# Fitting a helical minibinder to a bacterial acetyltransferase

The starting design was a 72-residue minibinder that laid two helices against bacterial [ribosomal protein bS18]-alanine N-acetyltransferase.

Target: MGEEISIRLMDIGDIDGVMAVEEDCFPVPWSRGAFVNELQANQFAYYLVAEAGERIIGYCGVWVIIDEAHITNIAVHSDFRRKGIGEALLTAGLELARTFGAKKLTLEVRVSNKAAQRMYEKHGFERGGVRKRYYTDNQEDAQIMWVMME

Starting binder: MTKEEIIEELERELKELTDEAFDLHHDFDNFERSHSDDDDREEAEEEYNERMGVLNDEMSLLIELIRRLKAQ

This is the structural model for those sequences.
Amino acid sequence: MGEEISIRLMDIGDIDGVMAVEEDCFPVPWSRGAFVNELQANQFAYYLVAEAGERIIGYCGVWVIIDEAHITNIAVHSDFRRKGIGEALLTAGLELARTFGAKKLTLEVRVSNKAAQRMYEKHGFERGGVRKRYYTDNQEDAQIMWVMME
Amino acid sequence: MTKEEIIEELERELKELTDEAFDLHHDFDNFERSHSDDDDREEAEEEYNERMGVLNDEMSLLIELIRRLKAQ
């Protein structure tokens, strides 16, 4: 048996592990305080973690407001990429959104990130509009993608 | 105004607040991932937390009002 991967709701005790993923994935990571506040004060945001054994190896942010959901981020530690962890986080986010009553889930993805776009299409996402210059680091457009759940 | 017209207006207001909340979060995410100065980031985080808190409260109120009107 390979090492077991599990996905669950993030809690305050996970923040150190989440910071390790964040610092690996982003040249300028969110602060610890930013994650703490999102977890404690944003009533509509839910965060999931992926763990291998006791190690946090990925996370996903999902907002659910009445019947609509939005994935805000999916991050996987570089040591664990191309092992299906991002797809597992996406699937768990979809199930969480469905459980809370969402009928539609939307996300944004860089127009250059064809691999993520293909993964989303594999899960039934369709292309919507384009948000111009959505990513300010390089002024890249975002492809909006959405899926109906039922 | 009918009950249905009131509900529709509240739903429009909720959509506007939801869009504002997403825009605020997006702008915050972009700021945090592009600025490393601790003082600038602390200021941005405080503003985000305050504004998002207000939006959360307003959205929660609208959701509850809509829920109560639909239950009548």

Helix 1 covered target Trp30, Trp63 and Tyr134, while helix 2 ran from target Pro29 past target Asn37 to target Phe44 and Ile66. Residues belong to the binder unless labelled as the target's. All structures and effects on binding were computational predictions, not measurements.

## Along the two helices

The first mutant had tyrosine in place of Phe22, methionine in place of Arg33, aspartate in place of Arg41 and phenylalanine in place of Asn49, which weakened predicted binding. Arg33's salt bridge to target Glu22 disappeared, as did Arg41's hydrogen bond to the target Pro29 backbone, and position 22 left target Trp63. These losses probably outweighed Phe49's added contact with target Ala34.

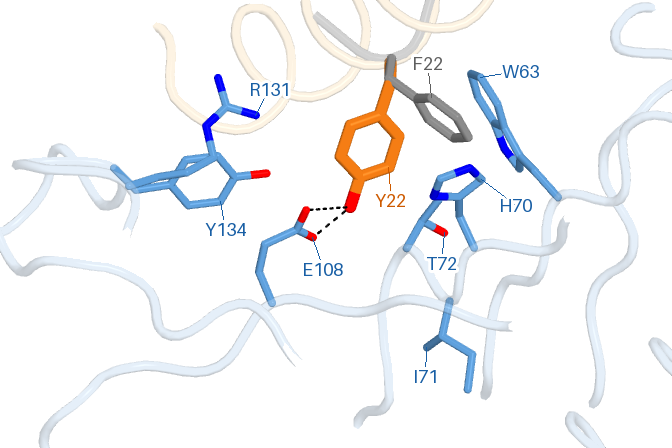
Tyrosine in place of Phe22 near target Trp63 and His70, with the old side chain gray, the new orange and target residues blue. Throughout, dashed lines are the polar contacts of just the one model drawn; only those that persist from model to model count as bonds in the text.

With phenylalanine in place of Ser34 and alanine in place of Glu45, the binder was expected to bind less avidly than the starting design. Phe34 reached target Asp137, an unfavorable partner for a nonpolar ring, while Ala45 gave up a hydrogen bond to target Ser31 and found no replacement.

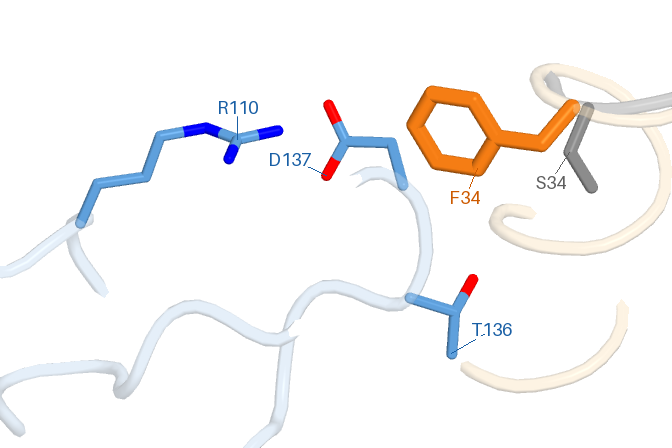
Phenylalanine in place of Ser34 near target Asp137.

The mutant with glutamine in place of Asn30 and leucine in place of Glu45 was a better predicted binder than the starting design, and became the current lead. The longer amide kept a hydrogen bond to target Thr136 and switched its backbone partner from target Tyr134 to Thr136. Leu45 traded the bond to target Ser31 for packing against target Gly33, Ala34 and Asn37, where small residues leave room for a nonpolar side chain. Either mutation could have driven the gain.

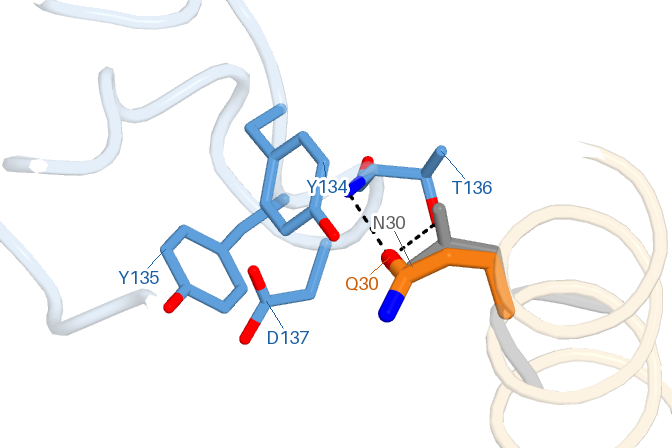
Glutamine in place of Asn30 near target Tyr134 and Thr136.

Once the binder acquired leucine in place of Asn56, the complex was predicted to be more stable, and the mutation was kept. Leu56 rested against target Asn42 and Phe44, with its backbone hydrogen-bonded to target Gln43. A hydrocarbon side chain probably suited the neighboring aromatic ring better than an amide had.

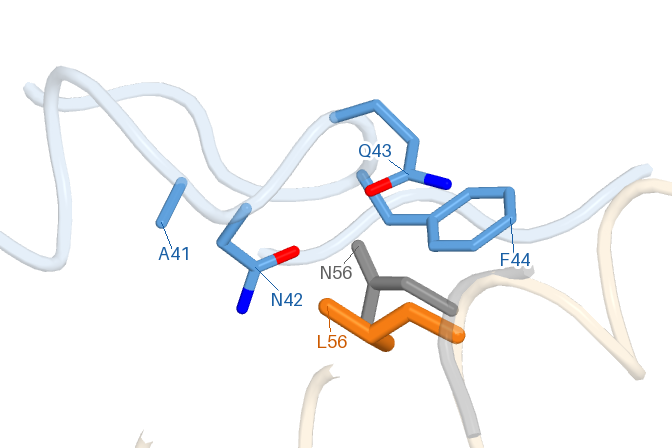
Leucine in place of Asn56 near target Asn42, Gln43 and Phe44.

## The target's Trp30 loop and Phe44 patch

When asparagine was introduced in place of Asp29, methionine in place of Arg33, alanine in place of Ser36 and arginine in place of Leu45, the computed verdict was severe impairment. Asn29 preserved the hydrogen bond to target Trp30, so suspicion fell elsewhere: Met33 lost target Glu22 and Trp30, and Arg45 retained only target Gly33.

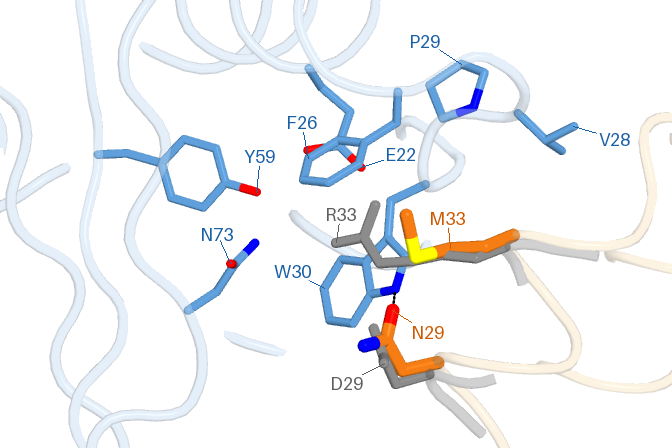
Methionine in place of Arg33 and asparagine in place of Asp29 near target Glu22 and Trp30.

Alanine in place of Ser34 and valine in place of Ile63 had essentially no effect on predicted binding and were not kept. Position 34 still only grazed the target, and the smaller valine still reached target Phe44 and Ile66.

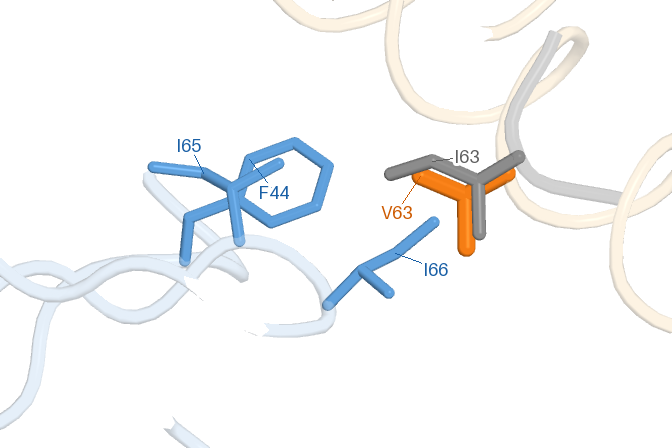
Valine in place of Ile63 near target Phe44 and Ile66.

With glycine in place of Arg33 and tyrosine in place of Ser36, the binder was expected to bind far less avidly. Glycine could supply neither the charge for target Glu22 nor the long side chain that had lain against target Phe26 and Trp30, and it may also have loosened the helix. Tyr36 found no lasting partner.

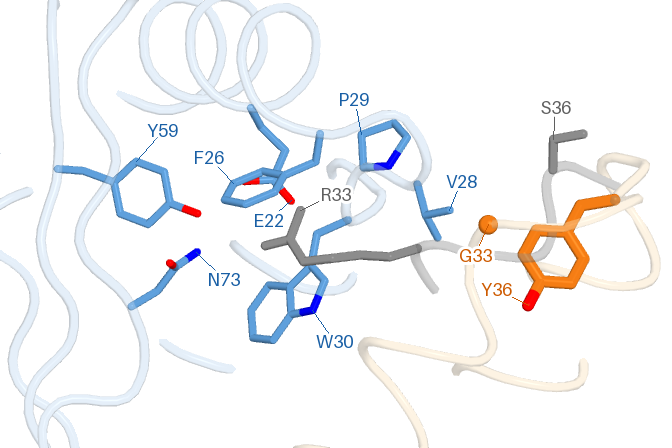
Glycine in place of Arg33 and tyrosine in place of Ser36, with target Glu22, Phe26 and Trp30.

The mutant with arginine in place of Lys70 was as good a predicted binder as the current lead, which stayed unchanged. Neither side chain engaged the target consistently.

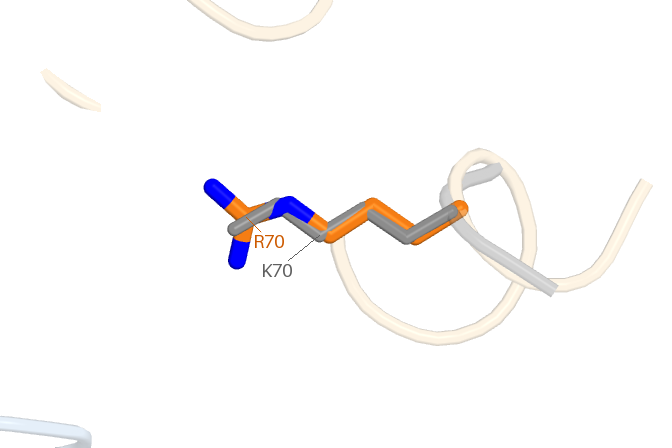
Arginine in place of Lys70, with no target residue close enough to show.

Given leucine in place of Phe22, glycine in place of Ser60, valine in place of Ile63 and arginine in place of Lys70, the modelled complex was more stable, and all four entered the current lead. Leu22 held on to target Trp63 and His70 but released target Ile65, Gly60 gave up a hydrogen bond to target Gln43, and Val63 packed as before. Arg70 now formed a salt bridge with target Asp67. Val63 and Arg70 had appeared in neutral mutants, suggesting that the gain came from position 22, position 60 or the combination.

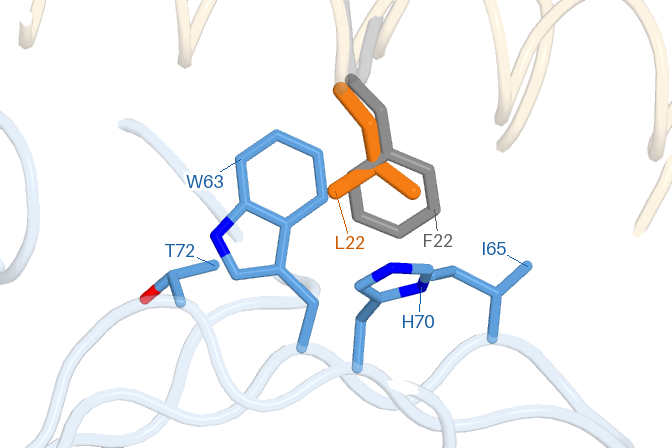
Leucine in place of Phe22 near target Trp63 and His70.

For proline in place of Leu56, the computed verdict was a large impairment. Proline still touched target Phe44, but the backbone hydrogen bond to target Gln43 was gone. Proline disrupts helices, and distant losses, including Ala21's contact with target Trp63, suggested that the binder had shifted.

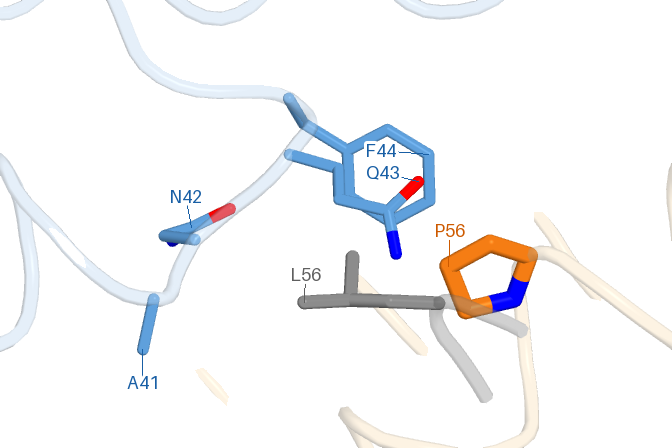
Proline in place of Leu56 near target Gln43 and Phe44.

Isoleucine in place of Glu32, phenylalanine in place of Arg33, aspartate in place of His35 and methionine in place of the binder's Ile66 greatly weakened predicted binding. Ile32 could not keep the hydrogen bonds to target Ser31, and Phe33 left target Glu22, Phe26 and Trp30 for target Pro27. Asp35 made no stable contact, while Met66 still met target Ile66. Hydrophobic bulk apparently could not replace the polar contacts here.

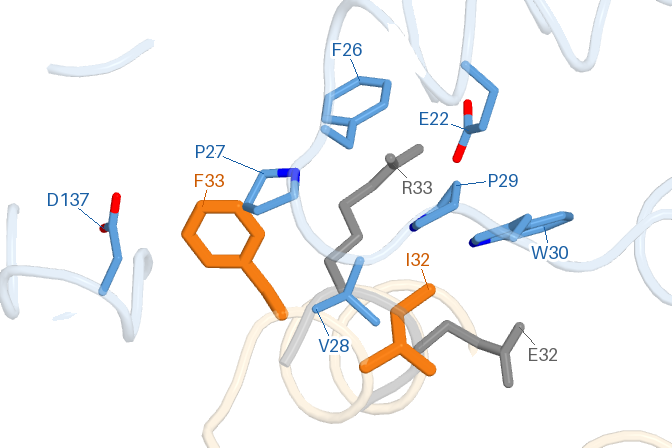
Phenylalanine in place of Arg33 and isoleucine in place of Glu32 near target Pro27 and Trp30.

## The central interface and its rim

With histidine in place of Glu11, methionine in place of His26, threonine in place of Tyr48 and tryptophan in place of Gly60, the binder was expected to bind less avidly. His11 turned a like-charge encounter with target Asp67 into a hydrogen bond, and Trp60 covered target Gln43 and Phe44. However, Met26 lost the hydrogen bonds to target Tyr134, and Thr48 fell short of target Glu38, which plausibly cost more.

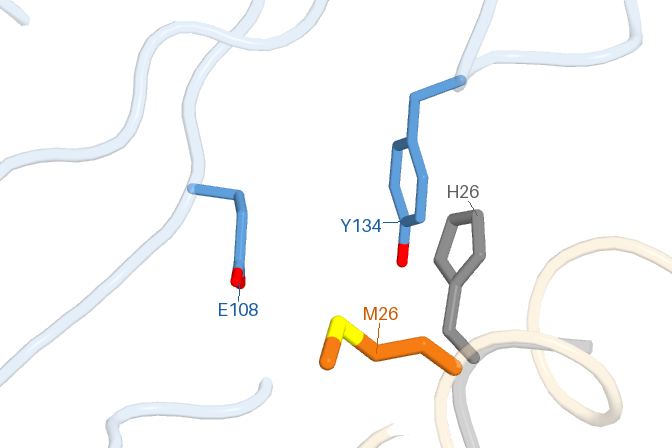
Methionine in place of His26 near target Glu108 and Tyr134.

The mutant with phenylalanine in place of His25 and methionine in place of Glu32 was predicted to bind about as well as the current lead and was set aside. Phe25 kept the ring contacts with target Trp30, Trp63 and Thr72 and added target Glu38. Met32 lay against target Trp30 and Ser31, so added packing may have offset its lost hydrogen bonds.

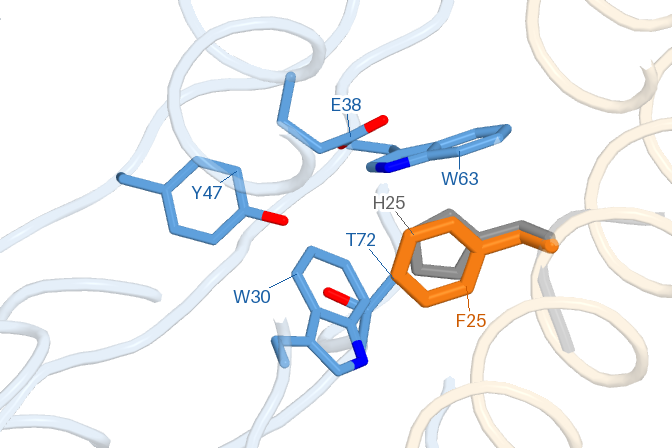
Phenylalanine in place of His25 near target Trp30, Glu38 and Trp63.

With serine in place of Asn49, the modelled complex was as stable as before, and Asn49 stayed. Either small polar side chain could hydrogen-bond to target Asn37.

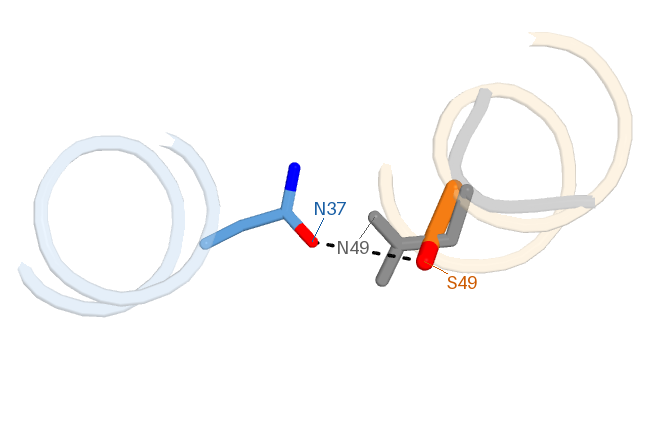
Serine in place of Asn49 near target Asn37.

When asparagine was introduced in place of His35 and glutamine in place of Met52, the computed verdict was no appreciable change, and neither was adopted. Position 35 remained peripheral. Gln52 exchanged packing against target Trp63 for a hydrogen bond to target Asn37, while Tyr48 lost its bond to target Glu38. The contacts did not make clear why this balanced out.

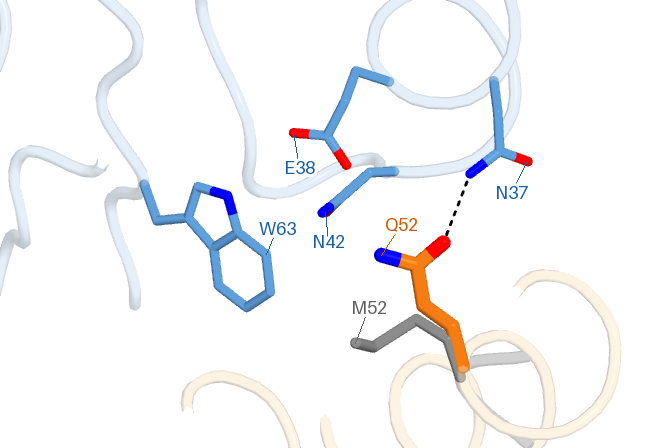
Glutamine in place of Met52 near target Asn37 and Trp63.

## The C-terminal turns of helix 1

Arginine in place of Glu32 and aspartate in place of Ser36 sharply weakened predicted binding. Arg32 abandoned target Ser31 for target Glu22, Phe26 and Val28, while Asp36 had no steady partner. Meanwhile, Asp29 lost its hydrogen bond to target Trp30 and Phe28 left target Ala34. Despite its new salt bridge, Arg32 may have disturbed the fit by competing for Arg33's partners.

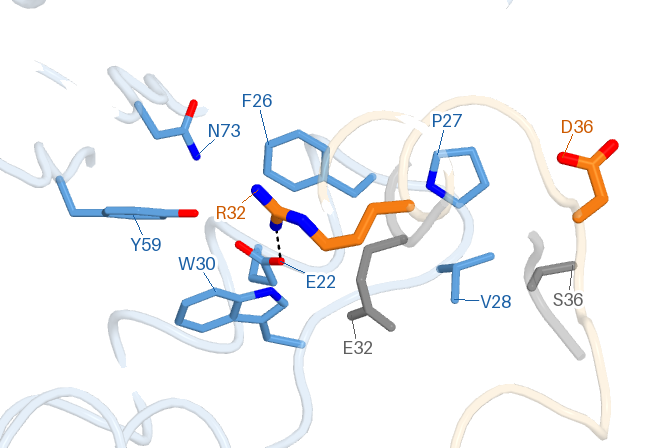
Arginine in place of Glu32 and aspartate in place of Ser36, with target Glu22 and Trp30 and the old binder overlaid on the new pose.

With asparagine in place of His25, isoleucine in place of Gln30, histidine in place of Glu32 and leucine in place of Ser34, the binder was expected to hold the target less avidly. Asn25 retained only target Trp63, Ile30 lost the hydrogen bonds to target Thr136, and His32 bonded to target Ser31 only through that residue's backbone. Leu34's new contact with target Asp137 apparently did not compensate.

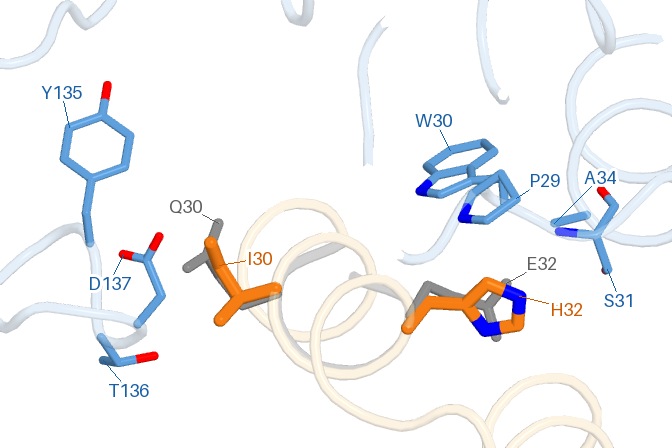
Histidine in place of Glu32 and isoleucine in place of Gln30 near target Ser31 and Thr136.

## What this target wants from a binder

The best design carried Leu22, Gln30, Leu45, Leu56, Gly60, Val63 and Arg70. Its interface was confidently modelled, and its predicted binding was far better than the starting design's.

Final binder: MTKEEIIEELERELKELTDEALDLHHDFDQFERSHSDDDDREEALEEYNERMGVLLDEMGLLVELIRRLRAQ

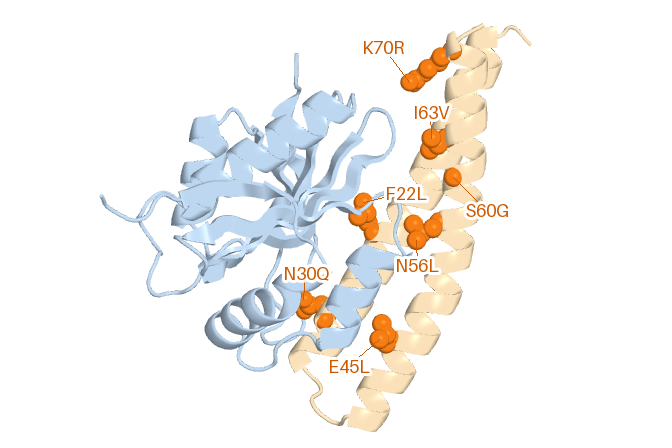
The final complex, with the target pale blue, the binder pale orange and side chains that differ from the start as orange spheres.

On helix 1, the predictions favored Arg33 against target Glu22, Phe26 and Trp30. Every mutant that replaced it fared worse, although each carried other mutations too. They also favored a ring at position 25, leucine at 22 beside target Trp63, and hydrogen-bonding side chains at 26 and 30 for target Tyr134 and Thr136. Position 32 accommodated glutamate, or methionine alongside Phe25.

On helix 2, they favored aliphatic packing, with Leu45 over target Gly33 and Asn37, and Leu56, Met59 and Val63 around target Phe44. Only Leu56 was shown to improve the prediction by itself. Arg41, Tyr48 and Arg70 supplied polar contacts, while positions 49, 52 and 63 tolerated the substitutions tried.

The predictions argued against proline at 56, a second arginine at 32, and giving up several established hydrogen bonds for extra bulk elsewhere.